# Fitting a nanobody to the strands and loops of a C2 domain

A patch of protein that mixes oily and charged side chains poses an awkward problem: a binder has to cover the former without stranding the latter away from water. The target here, a C2 domain-containing protein from the IRL clade, offered such a patch, with valines, aromatic rings, lysines and an arginine spread over strands and loops. All structures and outcomes below are unverified predictions from a model, plausible but never measured.

Target sequence: MTRNGELKISLITARGFHNNDFIKDVNPYVIVKYTWAQTKVSRVSYAPTVYGTDPWWNDIFYFDTTNNCINVLQMKLYENATHKLIGIADIPLDSVFFVDSVPETDYQIFNDHGVYVGDIYVALAFTPHQED

Starting nanobody: QVKLQQSGGGLVQPGGSLRLSCAASESLFDFKRVGWYRQAPGNQRELVATIAGSDGTSYADSVKGRFTISRDNAKNTVYLQMNNLEPGDTAVYYCNLLDVWGDDEPEEYWGQGTQVTVSS

In silico complex, binder last:
């Protein structure tokens, strides 16, 4: 079940793209949606420096969960140059509402045809609102 | 429709500094990202720096440590502080806004462009 408080989302990296010809040479950004009114955009991913093509963000988002029933966070990945959708990952929030912290975990990314295209790595933390 | 008004360019000596400004006609909420691109003659437009609603920033490798992007939400304005300028920084600089609100596709808006010339 949902709880009232502050949800902290750590968007770290995505992996699995470097073996995929249709995603080559992209610097994706992520649109993070909690509710229609709480939608945020990440920085453009950093280019890998030497041996990889995996995008890195190390970006943090805060959402207020007060009076919301939402228990899934949506992350949409887009190519920066074209703004075309790469894929979508759904991040379940039930665990973080229960235990207050979920360490870096991989979540599957699916494109708009339901095809698996990679994994996004996200950590979650939750701080309940104090009753005053 | 969002409008972007740029200012702050000009001619500067190598090693000098300039600050570019981009004023938006609307508030810069978390669902908007603002950035700077540049285009030198004969080259394609390239990303220079971005600042997201999360205050997350990204920089092109060629400007890291020399350029700083920042935001003033009260003035709906984004700044690019450019220090230790080099002749290779000579280009037209464009402000870019990405609007991601709702379930629609991202919408992109551009400023008019500002010339920056680094010459002795």
């Amino acid at each position: 079940m949902t709880r009232n408080g502050e949800l902290k989302i750590s968007l770290i990296t995505a992996r699995g793209f470097h073996n995929n010809d249709f995603i080559k040479d992209v610097n994706p950004y992520v649109i993070v949606k909690y509710t229609w009114a709480q939608t945020k955009v990440s920085r453009v991913s950093y280019a890998p420096t030497v041996y990889g093509t995996d995008p890195w963000w190390n970006d943090i988002f805060y959402f207020d969960t007060t009076n919301n029933c939402i228990n899934v966070l949506q992350m949409k990945l887009y190519e920066n140059a074209t703004h075309k959708l790469i894929g979508i990952a759904d991040i379940p929030l039930d665990s973080v509402f229960f235990v207050d912290s979920v360490p870096e975990t991989d979540y599957q990314i699916f494109n708009d045809h339901g095809v698996y295209v990679g994994d996004i790595y996200v950590a979650l933390a939750f701080t309940p609102h104090q009753e005053d | 429709q969002v409008k972007l008004q740029q200012s702050g360019g000009g001619l500067v000596q190598p090693g000098g500094s300039l600050r570019l400004s981009c004023a938006a006609s609307e508030s810069l909420f978390d669902f908007k990202r603002v950035g700077w691109y540049r285009q030198a003659p004969g080259n394609q437009r390239e990303l220079v720096a971005t600042i997201a609603g999360s205050d997350g920033t990204s920089y092109a490798d060629s400007v890291k440590g020399r350029f700083t992007i920042s935001r003033d939400n009260a003035k709906n304005t984004v700044y690019l502080q450019m220090n230790n300028l080099e002749p290779g920084d000579t280009a037209v600089y464009y402000c870019n806004l990405l609007d991601v609100w709702g379930d629609d596709e991202p919408e992109e808006y551009w400023g008019q462009g500002t010339q920056v010339t680094v010459s002795s």

Residues are numbered sequentially along each chain, without an antibody numbering scheme. All changes were made in the nanobody, and each mutant was compared with the parent sequence, meaning the best design up to that point.

## CDR2 and the tip of CDR3

The first mutant, A52T, replaced a CDR2 alanine that rested against target S42. The modelled interaction got stronger, and T52 joined the parent sequence. The threonine packed against target V41 instead, while binder T57 lost a backbone hydrogen bond to target Y46. A small, branched side chain probably reached the valine's nonpolar surface better than a lone methyl group could.

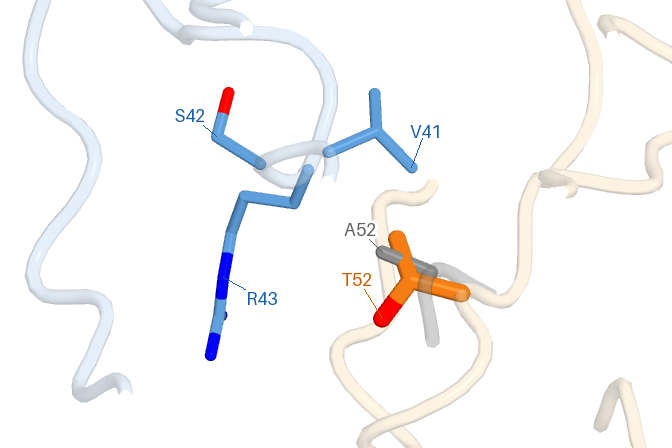
A52T near target V41, S42 and R43, with the old side chain in gray, the new one in orange and the target's residues in blue. Only one of the repeated predictions is pictured each time, with dashes for its possible hydrogen bonds; only those that persist from model to model count as bonds in the text.

In CDR3, W101I exchanged a tryptophan that lay against target W36. The ranking was essentially unchanged, so the parent sequence stayed. Isoleucine only grazed W36, which suggests that the contact between the two rings contributed little.

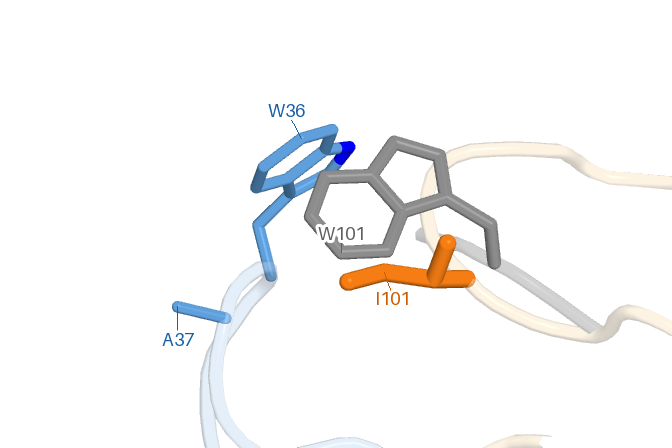
W101I beside target W36 and A37.

T57V/S58T/E108H altered both loops. Binder T57 brushed target R43, S58 hydrogen-bonded to the backbone of target V44, and E108 both packed against and hydrogen-bonded to target H83. The modelled interface deteriorated sharply. Yet all these contacts survived, and T58 added packing on V44. Elsewhere, binder R33 and T52 gained contacts with target V41 and R43 respectively, while binder L98 lost target H83. These shifts do not readily explain so large a drop.

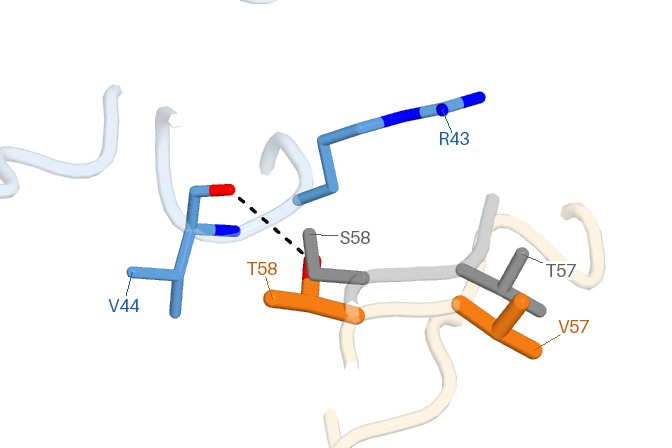
S58T and T57V beside target R43 and V44.

D30W/V100I/G102V replaced a CDR1 aspartate that formed a salt bridge with target K40, a valine lying on target I31 and V41, and a glycine skimming target K33, W36 and T39. This mutant ranked far lower. I100 kept the valine's partners and V102 reached W36, but W30 found no stable contact and the nanobody shifted. Binder L98 came off target H83, W101 came off W36, and D103 lost its salt bridge to K33. Added nonpolar bulk apparently could not make up for the missing charge pairs.

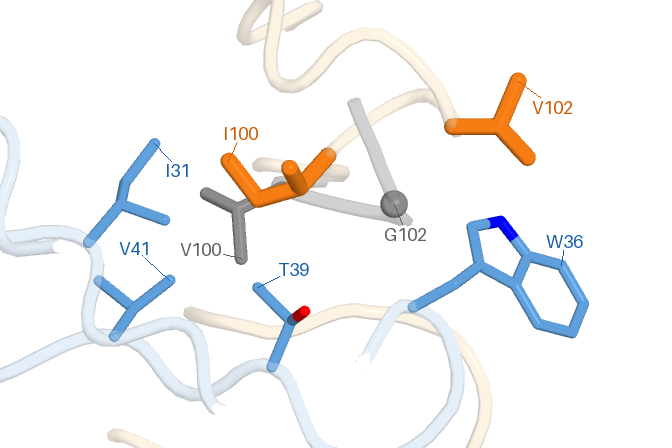
V100I and G102V among target I31, W36, T39 and V41.

## CDR1 and its neighbours on the interface

Binder R33 lay against target V44 and hydrogen-bonded to target N80. R33H/S58I/G102L changed it along with the serine bonded to V44's backbone and the glycine near target W36. The modelled interaction became much weaker, and the nanobody could no longer be placed reliably. Histidine lacks arginine's reach and isoleucine lacks serine's hydroxyl, so lost hydrogen bonds are a plausible cause.

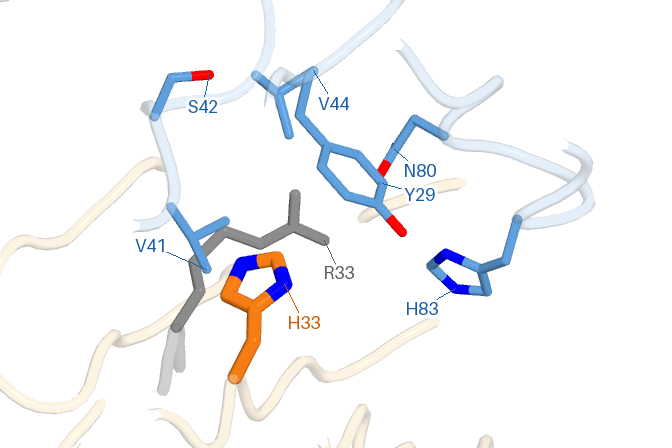
R33H with target Y29, V41, S42, V44, N80 and H83.

F31Y/R33K/L98Q swapped the same arginine, a phenylalanine at the fringe of target T39, and a CDR3 leucine packed against target Y29 and H83. It fell far down the ranking, with no trustworthy binding position. Lysine keeps the charge but not arginine's broad hydrogen-bonding head, and glutamine makes a nonpolar contact polar. Either might have mattered, as might the tyrosine.

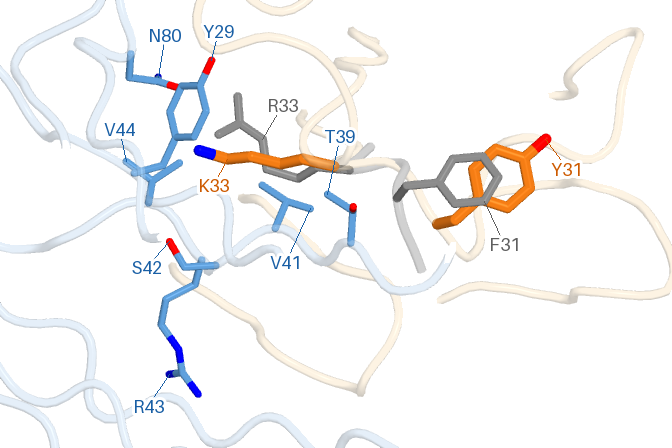
F31Y and R33K, overlaid on the earlier design's pose, near target Y29, T39, V41, V44 and N80.

## Facing V44 and the Y29–H83 pair

S58D changed only the serine that hydrogen-bonded to the backbone of target V44. The modelled interface deteriorated. Aspartate packed against target R43 and formed a salt bridge with it, but the backbone bond was gone, and binder D30 lost its hold on target K40. An exposed charge pair was probably a poor trade for those contacts.

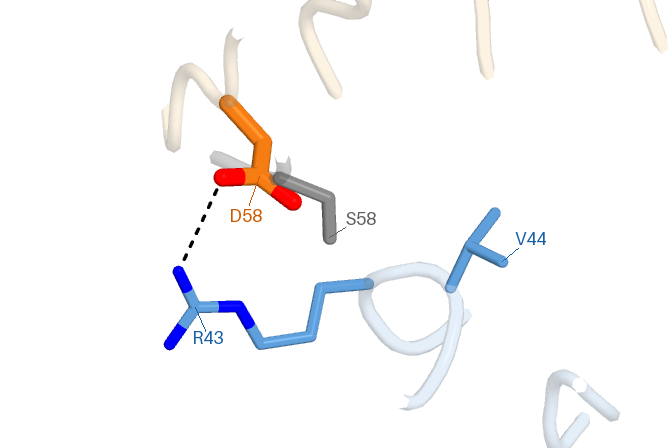
S58D beside target R43 and V44.

L98F put an aromatic ring in place of the leucine touching target Y29 and H83. The result was a much weaker modelled interaction. Phenylalanine kept Y29 but met target V41 instead of H83, and binder T52 gained contact with target R43. The larger, flatter side chain seems to have been the wrong shape for this space.

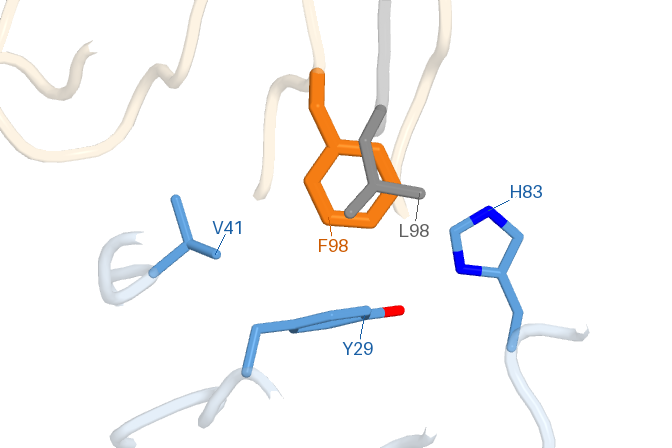
L98F among target Y29, V41 and H83.

F31L/L98R/P106V changed that leucine together with the phenylalanine grazing target T39 and a CDR3 proline resting on target I31 and Y78. The mutant ranked much lower, and its placement was too uncertain to read contacts from. Crowding a charge against Y29 could have been costly, as could freeing a loop that proline had stiffened.

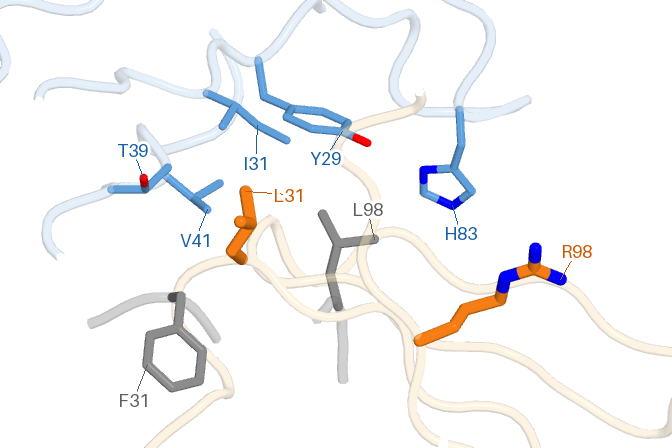
F31L and L98R with target Y29, I31, T39, V41 and H83.

With L98I, the leucine between target Y29 and H83 became its own isomer. The modelled interaction got weaker. Isoleucine held H83 but lost Y29, and binder D30 no longer packed against target K40. Since the two side chains are equally large and similarly oily, the position of the branch likely made the difference.

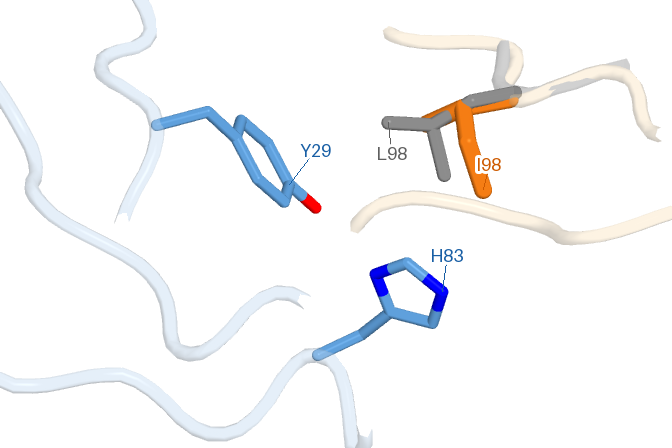
L98I beside target Y29 and H83.

## The R43 loop and the I31 strand

T57I/S58T/V100A altered the threonine brushing target R43, the serine bonded to target V44, and the valine covering target I31 and V41. The modelled interface improved, and all three changes entered the parent sequence. The backbone of I57 hydrogen-bonded to R43. T58 kept the bond to V44's backbone, packed against V44 and also hydrogen-bonded to R43, while A100 touched only I31.

Threonine's combination of hydroxyl and methyl seems well suited to this loop. However, S58T had also appeared in the much lower-ranked T57V/S58T/E108H, so it cannot be credited on its own.

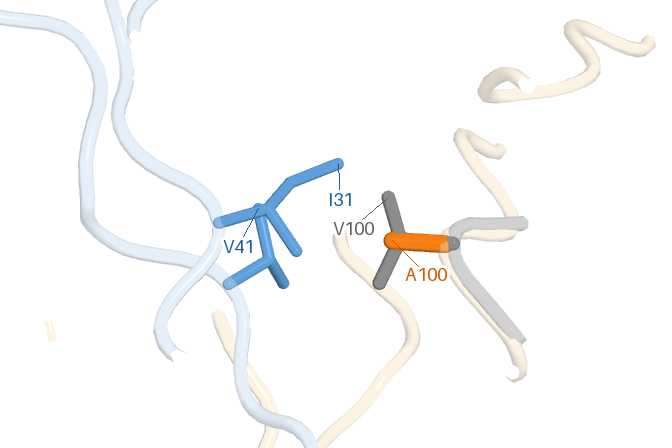
V100A next to target I31 and V41.

## Along CDR3

G56T/G102T/E108P replaced a glycine near target R43 and D59, another near target W36 and T39, and the glutamate bonded to target H83. The modelled interaction weakened greatly, leaving no dependable pose. Glycine allows backbone shapes that threonine resists, and proline cannot reproduce glutamate's side-chain hydrogen bond, so both loop geometry and contacts may have suffered.

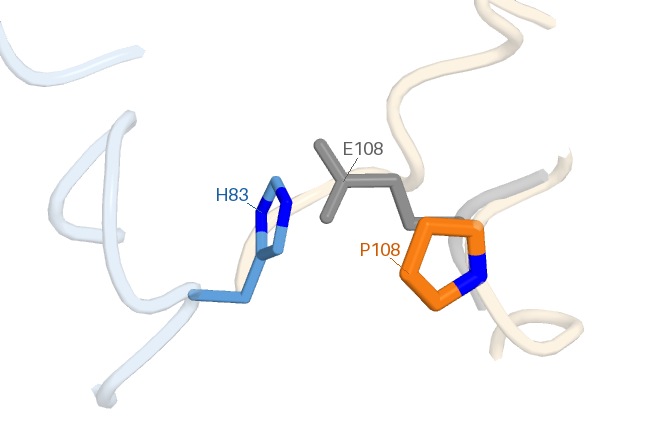
E108P, overlaid on the earlier design's pose, beside target H83.

D104G removed an aspartate with no lasting contact on the target. The mutant ranked about level with the parent sequence and was not adopted. Glycine found no partner either, consistent with a position that contributes little to the interface.

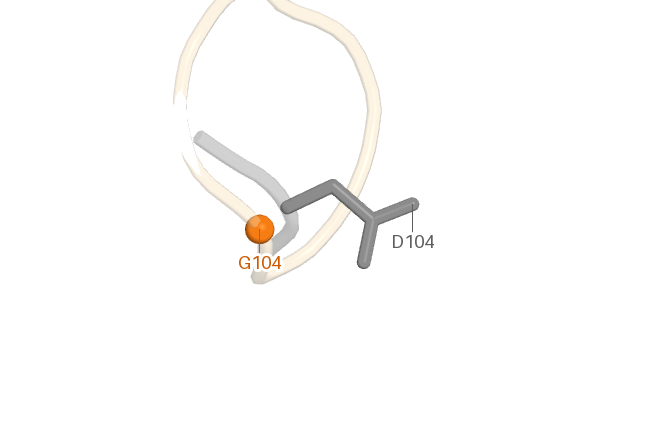
D104G, with no target residue near enough to be drawn.

L98M/G102Y/D103N changed the leucine on target Y29 and H83, the glycine near target W36 and T39, and the aspartate paired with target K33. It ranked lower. Like phenylalanine before it, methionine touched Y29 and target V41 but missed H83. Neither Y102 nor N103 made a stable contact, and a hydrogen bond to target Y78 passed from binder E105 to the backbone of D104. The lost salt bridge and the altered packing could each have contributed.

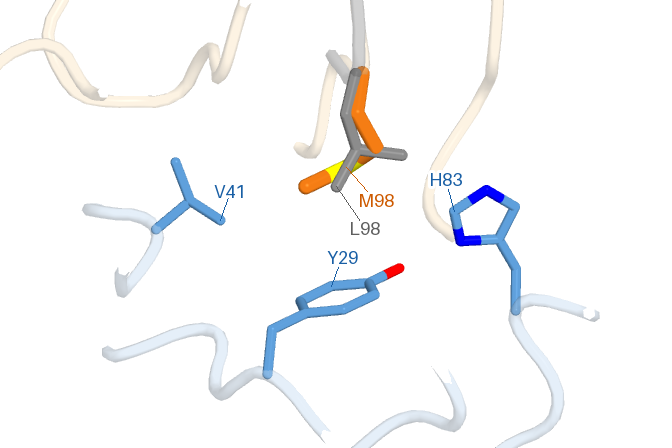
L98M among target Y29, V41 and H83.

## Polar contacts across the site

I57T/T58D/E108Q changed the two CDR2 residues holding target R43 and V44, plus the glutamate on target H83. The modelled interface deteriorated badly, and no binding position was convincing. Aspartate at 58 had already fared poorly alone, making it a suspect, though the other changes may have added to the damage.

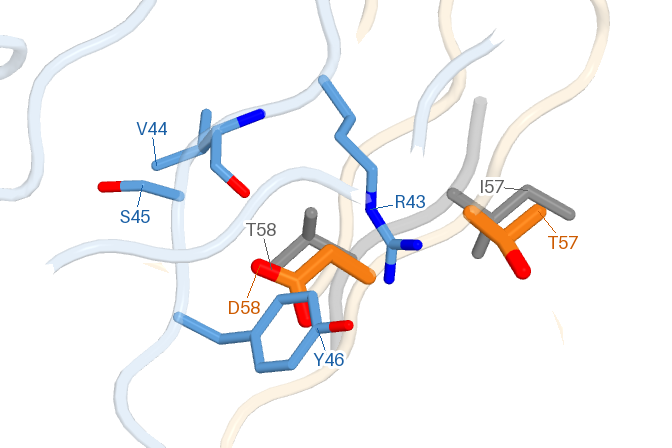
T58D and I57T, overlaid on the earlier design's pose, along target R43, V44, S45 and Y46.

In F31Y/R33Y/E108Q, the replaced residues were the phenylalanine skirting target T39, K40 and V41, the arginine contacting target V44 and N80, and the glutamate on target H83. This combination ranked far lower and could not be positioned with any certainty. A rigid tyrosine may be unable to follow arginine's path to N80, but its effect was not isolated.

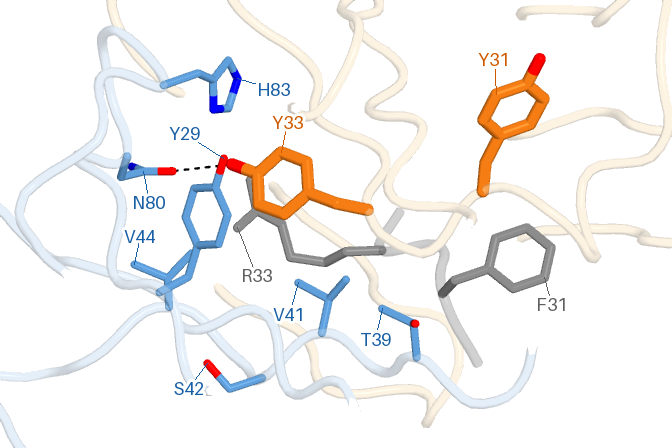
R33Y and F31Y near target Y29, T39, V41, V44 and N80.

D30E/T58M/E108H lengthened the aspartate that paired with target K40 and bonded backbone to backbone with target V41. It also replaced the threonine on target R43 and V44 and the glutamate on target H83. The modelled interaction got far weaker. E30 and H108 preserved their predecessors' contacts, whereas M58 packed against V44 and target Y46 without threonine's hydrogen bonds. Binder F31 gained packing on target T39 and I57 a backbone bond to Y46, but L98 lost H83, as in the earlier E108H mutant. That loss and the missing hydroxyl are both possible causes.

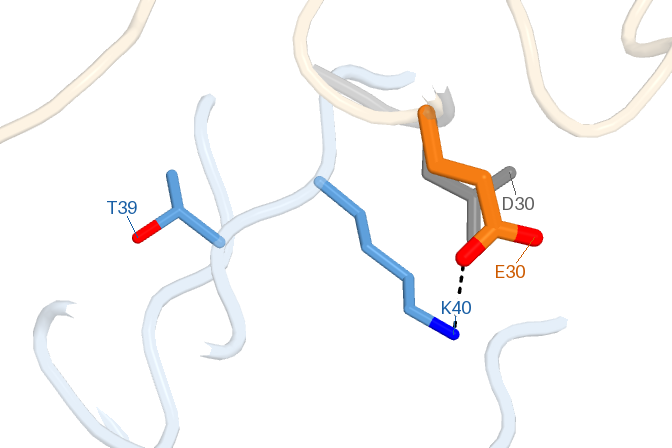
D30E beside target T39 and K40.

## The resulting complex

The best design carried A52T/T57I/S58T/V100A. It ranked far higher than the starting nanobody, and its interface was predicted with confidence.

Final sequence: QVKLQQSGGGLVQPGGSLRLSCAASESLFDFKRVGWYRQAPGNQRELVATITGSDGITYADSVKGRFTISRDNAKNTVYLQMNNLEPGDTAVYYCNLLDAWGDDEPEEYWGQGTQVTVSS

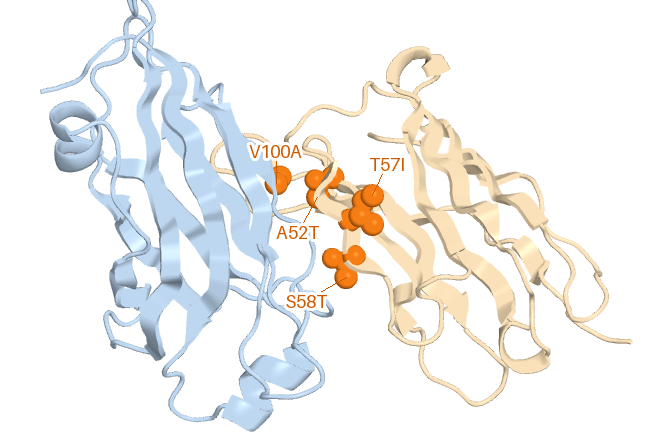
The whole final complex, with the target in pale blue, the nanobody in pale orange and the side chains that differ from the start as orange spheres.

## What this target wants from a binder

The predictions favored close-fitting, modest side chains over added bulk. The clearest case was leucine at binder position 98, which spanned target Y29 and H83 as phenylalanine, isoleucine and methionine did not. Threonine was preferred to alanine at 52, against target V41. Position 58 did best with a small hydroxyl side chain bonded to the backbone of target V44, and threonine there worked in combination with I57 and A100.

Around these, the favored design kept binder D30 and D103 paired with target K40 and K33, R33 reaching target N80, E108 on target H83, and P106 against target I31 and Y78. Binder framework residues Y37 and L47 met N80 and V44. The evidence for these positions is less direct, since they were changed only in groups or not at all. Binder positions 101 and 104 each tolerated the one change tried.

The predictions argue against reshaping position 98, placing an acid or a hydroxyl-free side chain at 58 and, more tentatively, giving up the polar contacts above or filling in the glycines at 56 and 102.